# Side-chain edits in a minibinder against MraZ

The target is the bacterial transcriptional regulator MraZ.

Target sequence: MMSELSGRNTVSLDPKGRLAIPARFRMAFPADQQNDIILTRGFDPCITGYYSDSWQEFQKIFYGNELSREEMDLIEREFVGRKLESTFDKQGRVTLPPHLIKYAHLEGLSEVTVIGIRNRIEIWNPNVYDEIRAEKEQVIQGLRQKLRTS

Starting minibinder sequence: MEDEEDEKIEIVYRLADRLFKKFQEKYGENEVYSAENEAYYEQFEKAYENRDLDRMLQLVIAFMEFMSDVDREENQ

Structure prediction before any mutation:
Amino acid sequence: MMSELSGRNTVSLDPKGRLAIPARFRMAFPADQQNDIILTRGFDPCITGYYSDSWQEFQKIFYGNELSREEMDLIEREFVGRKLESTFDKQGRVTLPPHLIKYAHLEGLSEVTVIGIRNRIEIWNPNVYDEIRAEKEQVIQGLRQKLRTS
Amino acid sequence: MEDEEDEKIEIVYRLADRLFKKFQEKYGENEVYSAENEAYYEQFEKAYENRDLDRMLQLVIAFMEFMSDVDREENQ
Repeated sequence: MMSELSGRNTVSLDPKGRLAIPARFRMAFPADQQNDIILTRGFDPCITGYYSDSWQEFQKIFYGNELSREEMDLIEREFVGRKLESTFDKQGRVTLPPHLIKYAHLEGLSEVTVIGIRNRIEIWNPNVYDEIRAEKEQVIQGLRQKLRTS
Repeated sequence: MEDEEDEKIEIVYRLADRLFKKFQEKYGENEVYSAENEAYYEQFEKAYENRDLDRMLQLVIAFMEFMSDVDREENQ
């Protein structure tokens, strides 16, 4: 059962930038896709990880929006092309590339927050995670107040 | 003396503007969806003001995913 472990997990990050993805997340991957992970910049300052089918499913969002060739080429170059394919070692660890560690503000940390969302995982600096959630809560509360007065 | 990044910023801006308007036209009568659309728009405008291409792309792609989720739920 995966329900509560998809919320928030504290995971050790070693000095070489290796992170053991919790087995529960890896076991949720299709059996033939549990050895590899696709890492990219998250939509927030975090690292996202996909297995092959979840990456392909994610990309389908581009087909339903009638993107021009110019728009699709830009997305391919600036987002899709920046992904990194990586392999888990025998201990279930993945090495995080330095540029993603910097992007997600993971330098010098010994622990990170890992969450499962949709068919992907996110790897976060715990303090940044808490700050982003607080900011989003403030926005939603303001919108609720606006909607209640209209 | 063209700034190639400025051209990319404007392409993403026009794309996002089109998507926000399309969503508002289709789902704007739903108060929750309209509020979510506005929240994305506000974050996107901030990224545009900062000339932050990477953030603009991340937001518009996240919005496409949100639109896909709403379309799936509403077309059952």

All structures and binding outcomes here are computed predictions, not measurements.

## Binder helix 2

The E31L form of the binder is predicted to grip the target about as tightly as the starting design, which serves as the reference until a variant improves on it. Binder Glu31 lies against target Leu147, and leucine keeps that contact, while the salt bridge from binder Glu38 to target Lys146 is lost. A nonpolar partner should suit Leu147, but no net benefit emerges, and the edit is not kept.

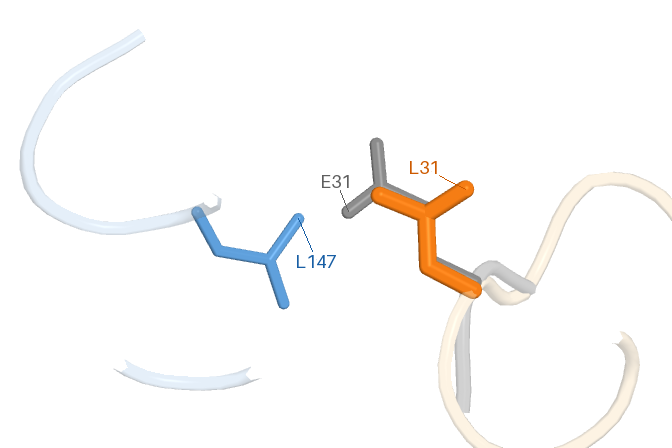
E31L beside target Leu147, with the old binder laid onto the new pose, the old side chain in gray, the new one in orange and the target residue in blue. Only one of the repeated predictions is pictured each time, with dashes for its possible hydrogen bonds; some don't hold up in repeat predictions, and the text doesn't count them.

In the prediction, N37L appears to be neutral for binding. Neither the original asparagine nor the leucine makes a lasting contact with MraZ, so the added hydrophobic surface presumably has nothing on the target to bury itself against. The reference keeps Asn37.

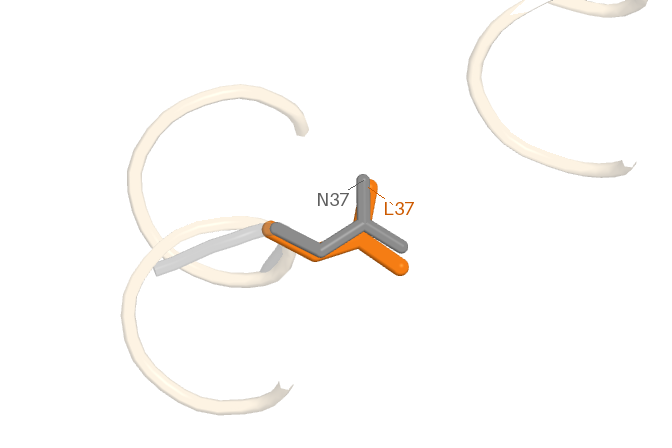
N37L, with the old binder laid onto the new pose and no target residue near enough to be drawn.

## Binder helices 1 and 3 along the target's Leu67 to Phe79 stretch

The L53F variant's predicted affinity for the target increases. Binder Leu53, on helix 3, has no consistent partner on MraZ, whereas phenylalanine rests against target Leu74 and Glu78. The larger side chain probably spans a gap, reaching the leucine and the nonpolar stem of the glutamate. Elsewhere, binder Arg14 gains a salt bridge to target Glu70, binder Val12 and Leu57 ease away from target Leu74, and binder Ile61 loses target Phe58. L53F is carried forward as the reference.

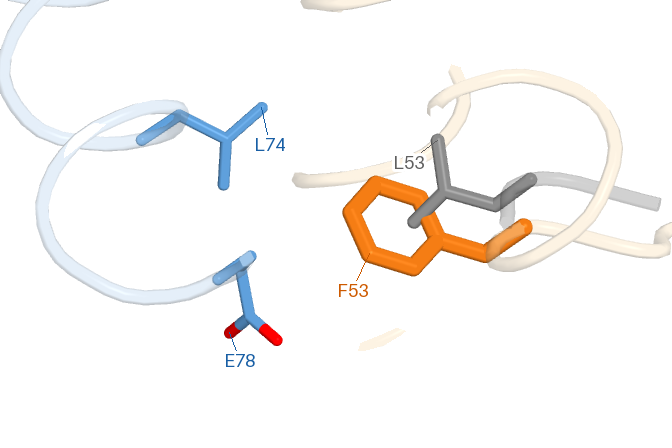
L53F with target Leu74 and Glu78.

With L15H, the modelled hold of the binder on the target loosens sharply. Binder Leu15, on helix 1, sits against target Leu67 and Glu71. Histidine keeps both neighbors and adds a hydrogen bond to Glu71, and binder Gln58 gains contact with target Tyr103. However, binder Leu19 parts from target Asn65, and helix 2 loses contacts present in the reference: the hydrogen bond from binder Glu31 to target Ser150 and the packing of binder Val32 against target Leu147. A likely explanation is that partly burying a polar ring beside Leu67 costs more than the new hydrogen bond repays. Leu15 stays.

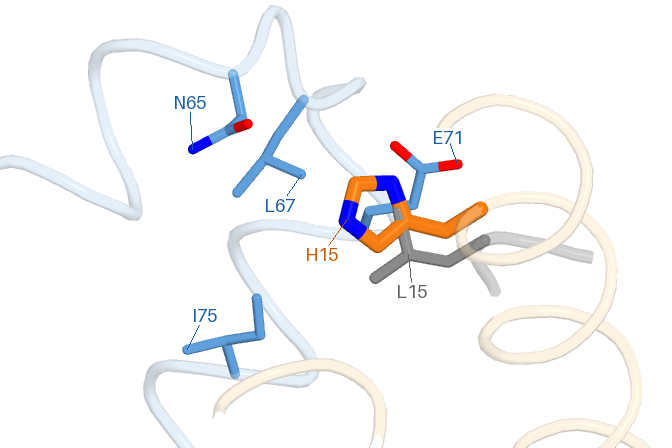
L15H with target Asn65, Leu67, Glu71 and Ile75.

Q58L, when placed in the reference, favorably shifts predicted binding to the target. In the reference, binder Gln58 on helix 3 leans on target Phe79. Leucine keeps that contact and also meets target Arg41 and Tyr103. The aromatic rings and the arginine's aliphatic stem plausibly suit a hydrocarbon better than an amide, which must give up water to be buried. The gain comes even though binder Asp54 now lies near the like-charged target Glu78, and binder Glu31 and Val32 lose their hydrogen bond and packing with target Ser150 and Leu147, respectively. The reference becomes L53F/Q58L.

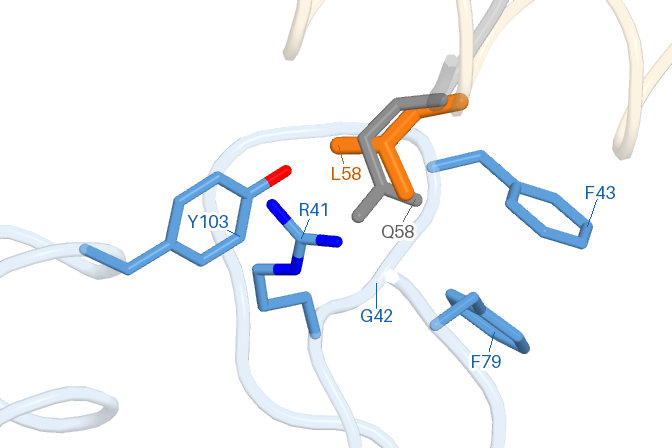
Q58L with target Arg41, Gly42, Phe43, Phe79 and Tyr103.

The computed grip of the V12I variant on the target neither tightens nor loosens. Binder Val12, on helix 1, only grazes target Leu74, and isoleucine does no more despite its extra carbon. On helix 2, binder Val32 regains target Leu147 while binder Glu38 loses its salt bridge to target Lys146. The edit is set aside.

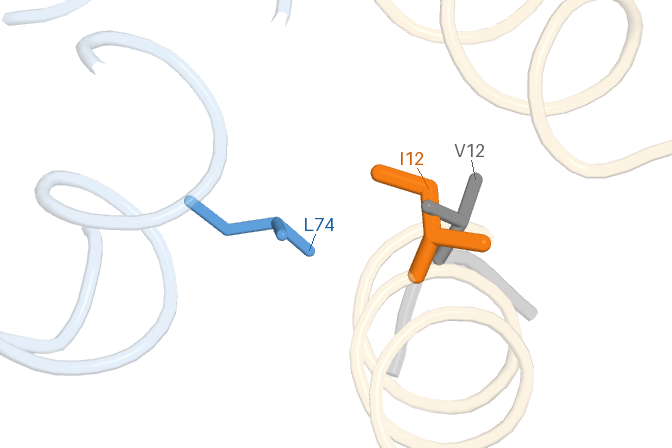
V12I with target Leu74.

The L15Y form of the binder is expected to grip the target less tightly. Like leucine, tyrosine contacts target Leu67 and Glu71, and it adds a hydrogen bond to the backbone of target Asn65. Binder Met64, however, trades its contact with target Leu67 for one with Asn65. Both histidine and tyrosine thus gain a hydrogen bond and still fare worse, which suggests that this site prefers an aliphatic side chain to a rigid ring bearing polar atoms. The reference retains Leu15.

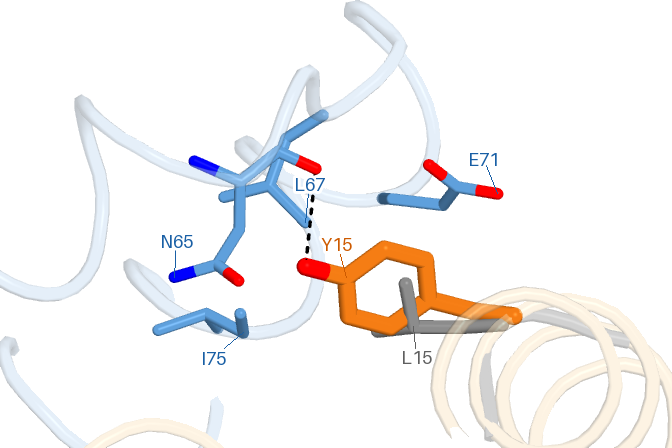
L15Y with target Asn65, Leu67, Glu71 and Ile75.

## The interface rim and the target's Phe43 patch

By computation, K22D appears to be neutral for binding. Binder Lys22, on helix 1, just brushes target Gly64 and Asn65, and the shorter aspartate has no regular contact at all. The salt bridge between binder Glu38 and target Lys146 also drops out. Reversing the charge probably matters little because the lysine has no charged partner on the target. The edit is not adopted.

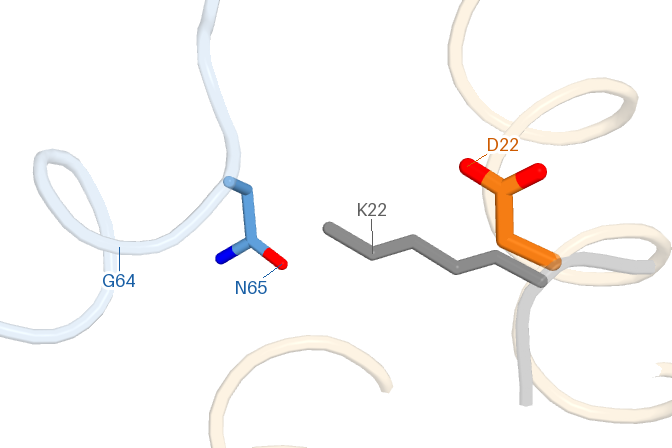
K22D with target Gly64 and Asn65.

The A62Q variant's predicted affinity for the target is maintained. Binder Ala62, on helix 3, touches target Phe43, and glutamine lies against the same ring without finding another partner. Binder Val32 picks up target Leu147. The site seems to have room for a longer, polar side chain but offers no reward for it, and Ala62 stays.

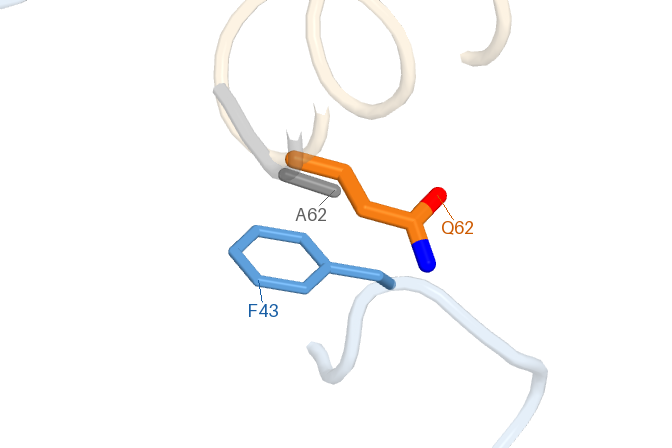
A62Q with target Phe43.

With R72Y, the modelled hold of the binder on the target is essentially unchanged. Binder Arg72, near the end of helix 3, sits close to the like charge of target Arg118. Tyrosine removes that pairing but forms no stable contact of its own, and binder Glu38 loses its bridge to target Lys146. Any repulsion between the arginines may be weak, since flexible charges are readily screened by water. The reference stands.

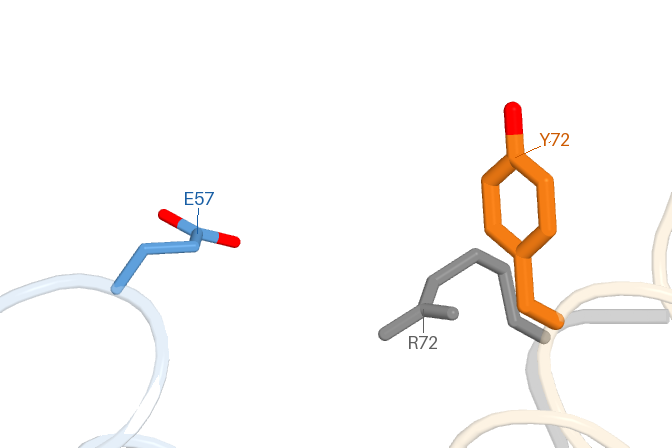
R72Y with target Glu57.

## Contacts with the target's C-terminal helix and Glu78

E38V, when placed in the reference, leaves predicted binding about where it was. Binder Glu38 on helix 2 forms a salt bridge with target Lys146, and valine exchanges this for nonpolar contact with target Leu143. The two interactions may be of similar worth, or both may be minor. The edit is not carried forward.

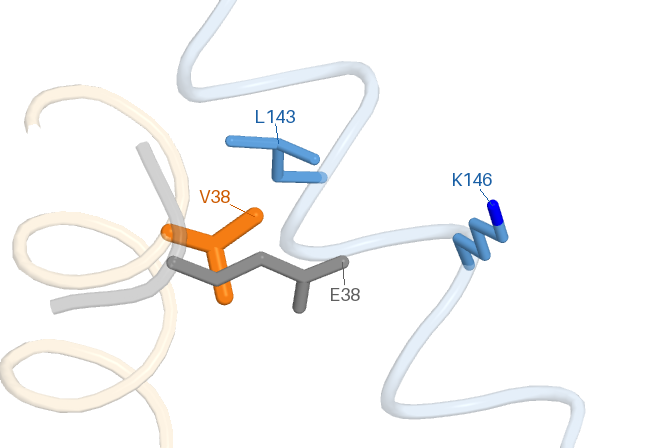
E38V with target Leu143 and Lys146.

The expected grip of the F53M variant on the target is neither tighter nor looser. Binder Phe53 contacts target Leu74 and Glu78, whereas methionine keeps only Glu78, and binder Glu31 settles against target Leu147. An aromatic ring therefore seems dispensable here. What phenylalanine and methionine share, and the original leucine lacks, is the reach to meet Glu78, which may be the feature that counts. Phe53 remains in the reference.

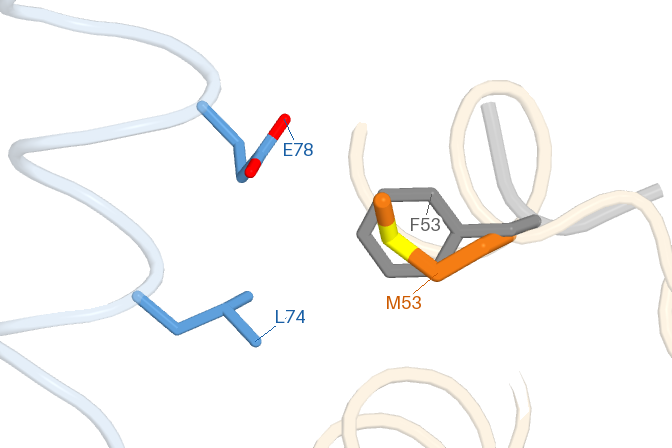
F53M with target Leu74 and Glu78.

The E31L form of the binder, now built on L53F/Q58L, is predicted to grip the target as tightly as the reference does. In this background binder Glu31 only skims target Leu147 and Ser150, and leucine makes fuller contact with Leu147. The same neutral result in both backgrounds suggests that this nonpolar contact adds little. Glu31 is retained.

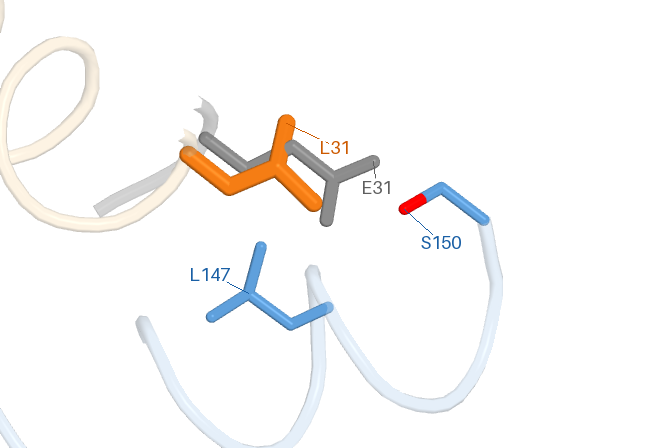
E31L with target Leu147 and Ser150.

## Binder helices 3 and 2 near target Phe43, Arg120 and Lys146

According to the model, E65K appears to have no net effect on binding. Binder Glu65, on helix 3, lies along target Phe58 and Ile61 and forms a salt bridge with target Arg120. Lysine gives up the bridge, keeps those nonpolar contacts and adds target Phe43. The salt bridges from binder Arg14, Glu38 and Asp69 to target Glu70, Lys146 and Arg118, respectively, also disappear. Tolerance of these losses suggests that packing by the side chain's stem matters more here than the charge at its tip. The edit is not kept.

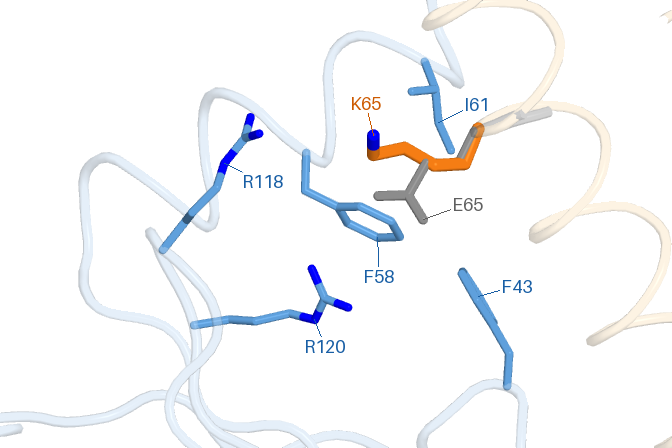
E65K with target Phe43, Phe58, Ile61, Arg118 and Arg120.

The A62G variant's computed affinity for the target holds steady. Removing the methyl group of binder Ala62 leaves only a glancing contact with target Phe43. Binder Val32 gains target Leu147, and binder Glu38 loses target Lys146. With glycine, alanine and glutamine all faring alike, this side chain probably contributes little, although glycine generally makes a helix less stable. The reference keeps alanine.

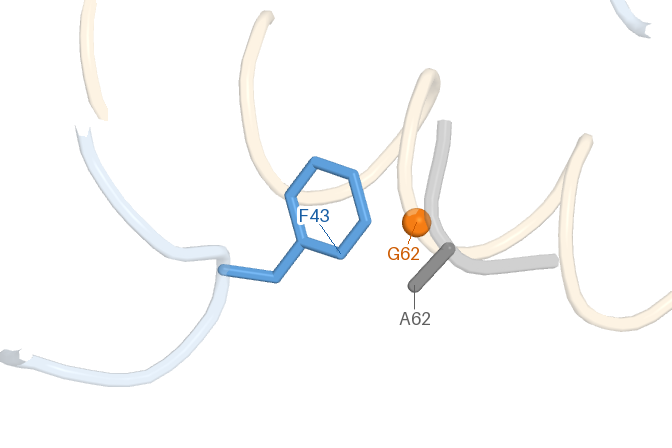
A62G with target Phe43.

With E74F, the predicted hold of the binder on the target stays much the same. Binder position 74, at the far end of helix 3, makes no persistent contact with MraZ as either glutamate or phenylalanine. The ring apparently finds no target surface to cover, and the edit is left out.

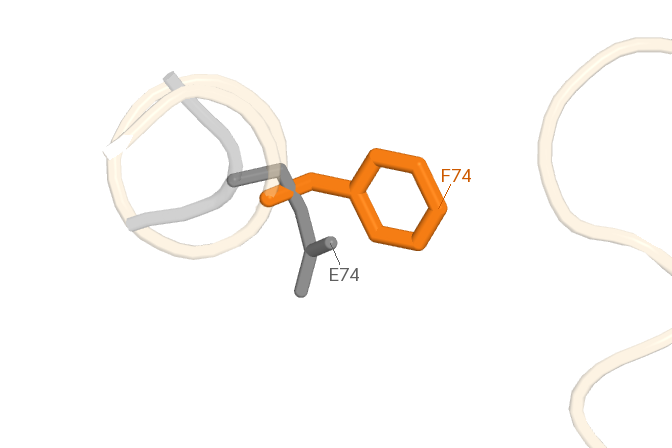
E74F, with no target residue near enough to be drawn.

E38I, introduced into the reference, does not appreciably shift modelled binding. The salt bridge from binder Glu38 to target Lys146 is lost, and isoleucine, unlike valine, does not settle against target Leu143. Since nothing replaces the bridge and no penalty follows, it is probably a minor contributor. Glu38 stays.

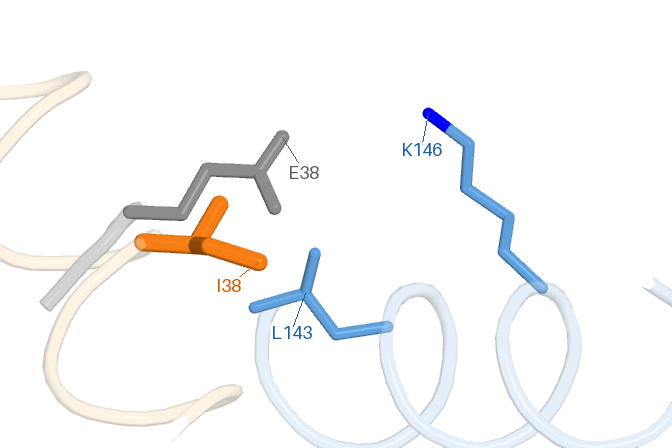
E38I with target Leu143 and Lys146.

The grip of the R55Q variant on the target is predicted neither to tighten nor to loosen. Binder Arg55, on helix 3, donates a hydrogen bond to the backbone of target Phe43, whereas the shorter glutamine has no reliable partner. Binder Asp54 is also no longer close to the like-charged target Glu78. The lost bond and the relieved repulsion may offset each other, or each may be small. The reference is unchanged.

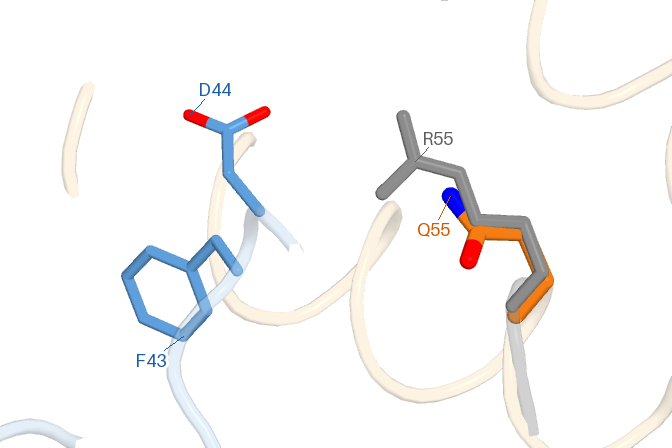
R55Q with target Phe43 and Asp44.

## The interface as a whole

The best design overall is L53F/Q58L. It is predicted to bind far better than the starting design, and its interface is modelled with confidence.

Final sequence: MEDEEDEKIEIVYRLADRLFKKFQEKYGENEVYSAENEAYYEQFEKAYENRDFDRMLLLVIAFMEFMSDVDREENQ

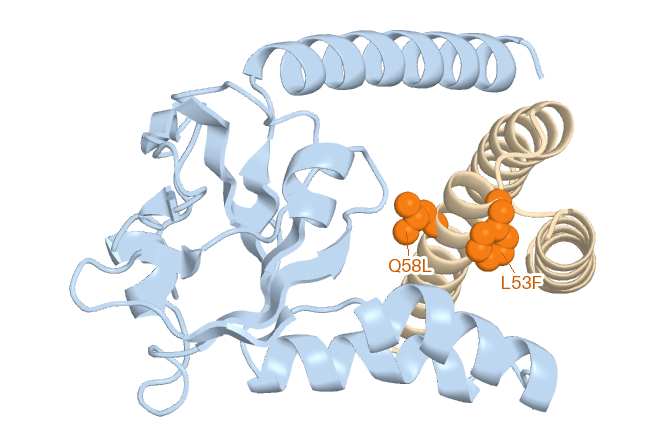
The final complex, with MraZ in pale blue, the binder in pale orange and the L53F/Q58L side chains as orange spheres.

The predictions favor a binder that covers MraZ with nonpolar side chains from helices 1 and 3. Binder position 15 does best with leucine against target Leu67 and Glu71. Position 53 favors a hydrophobic side chain long enough to reach target Glu78, with phenylalanine and methionine serving about equally. Position 58 favors leucine over glutamine among target Arg41, Phe79 and Tyr103. Around these, binder Ile11 meets target Leu74, binder Ile61 meets target Phe43, Phe62 and Phe79, and binder Met64 meets target Ile61, Phe62 and Leu67. These look like part of the same core, although no variant tests them.

The predictions are largely indifferent to the salt bridges made by binder Glu38 and Glu65, the hydrogen bond made by binder Arg55, and side-chain size at binder position 62. They give no reward for extra hydrophobic surface that misses the target, as at binder positions 37 and 74, or that meets it only at the margin, as at 12 and 31. What they disfavor is a polar ring, histidine or tyrosine, in place of binder Leu15, even when it brings a new hydrogen bond.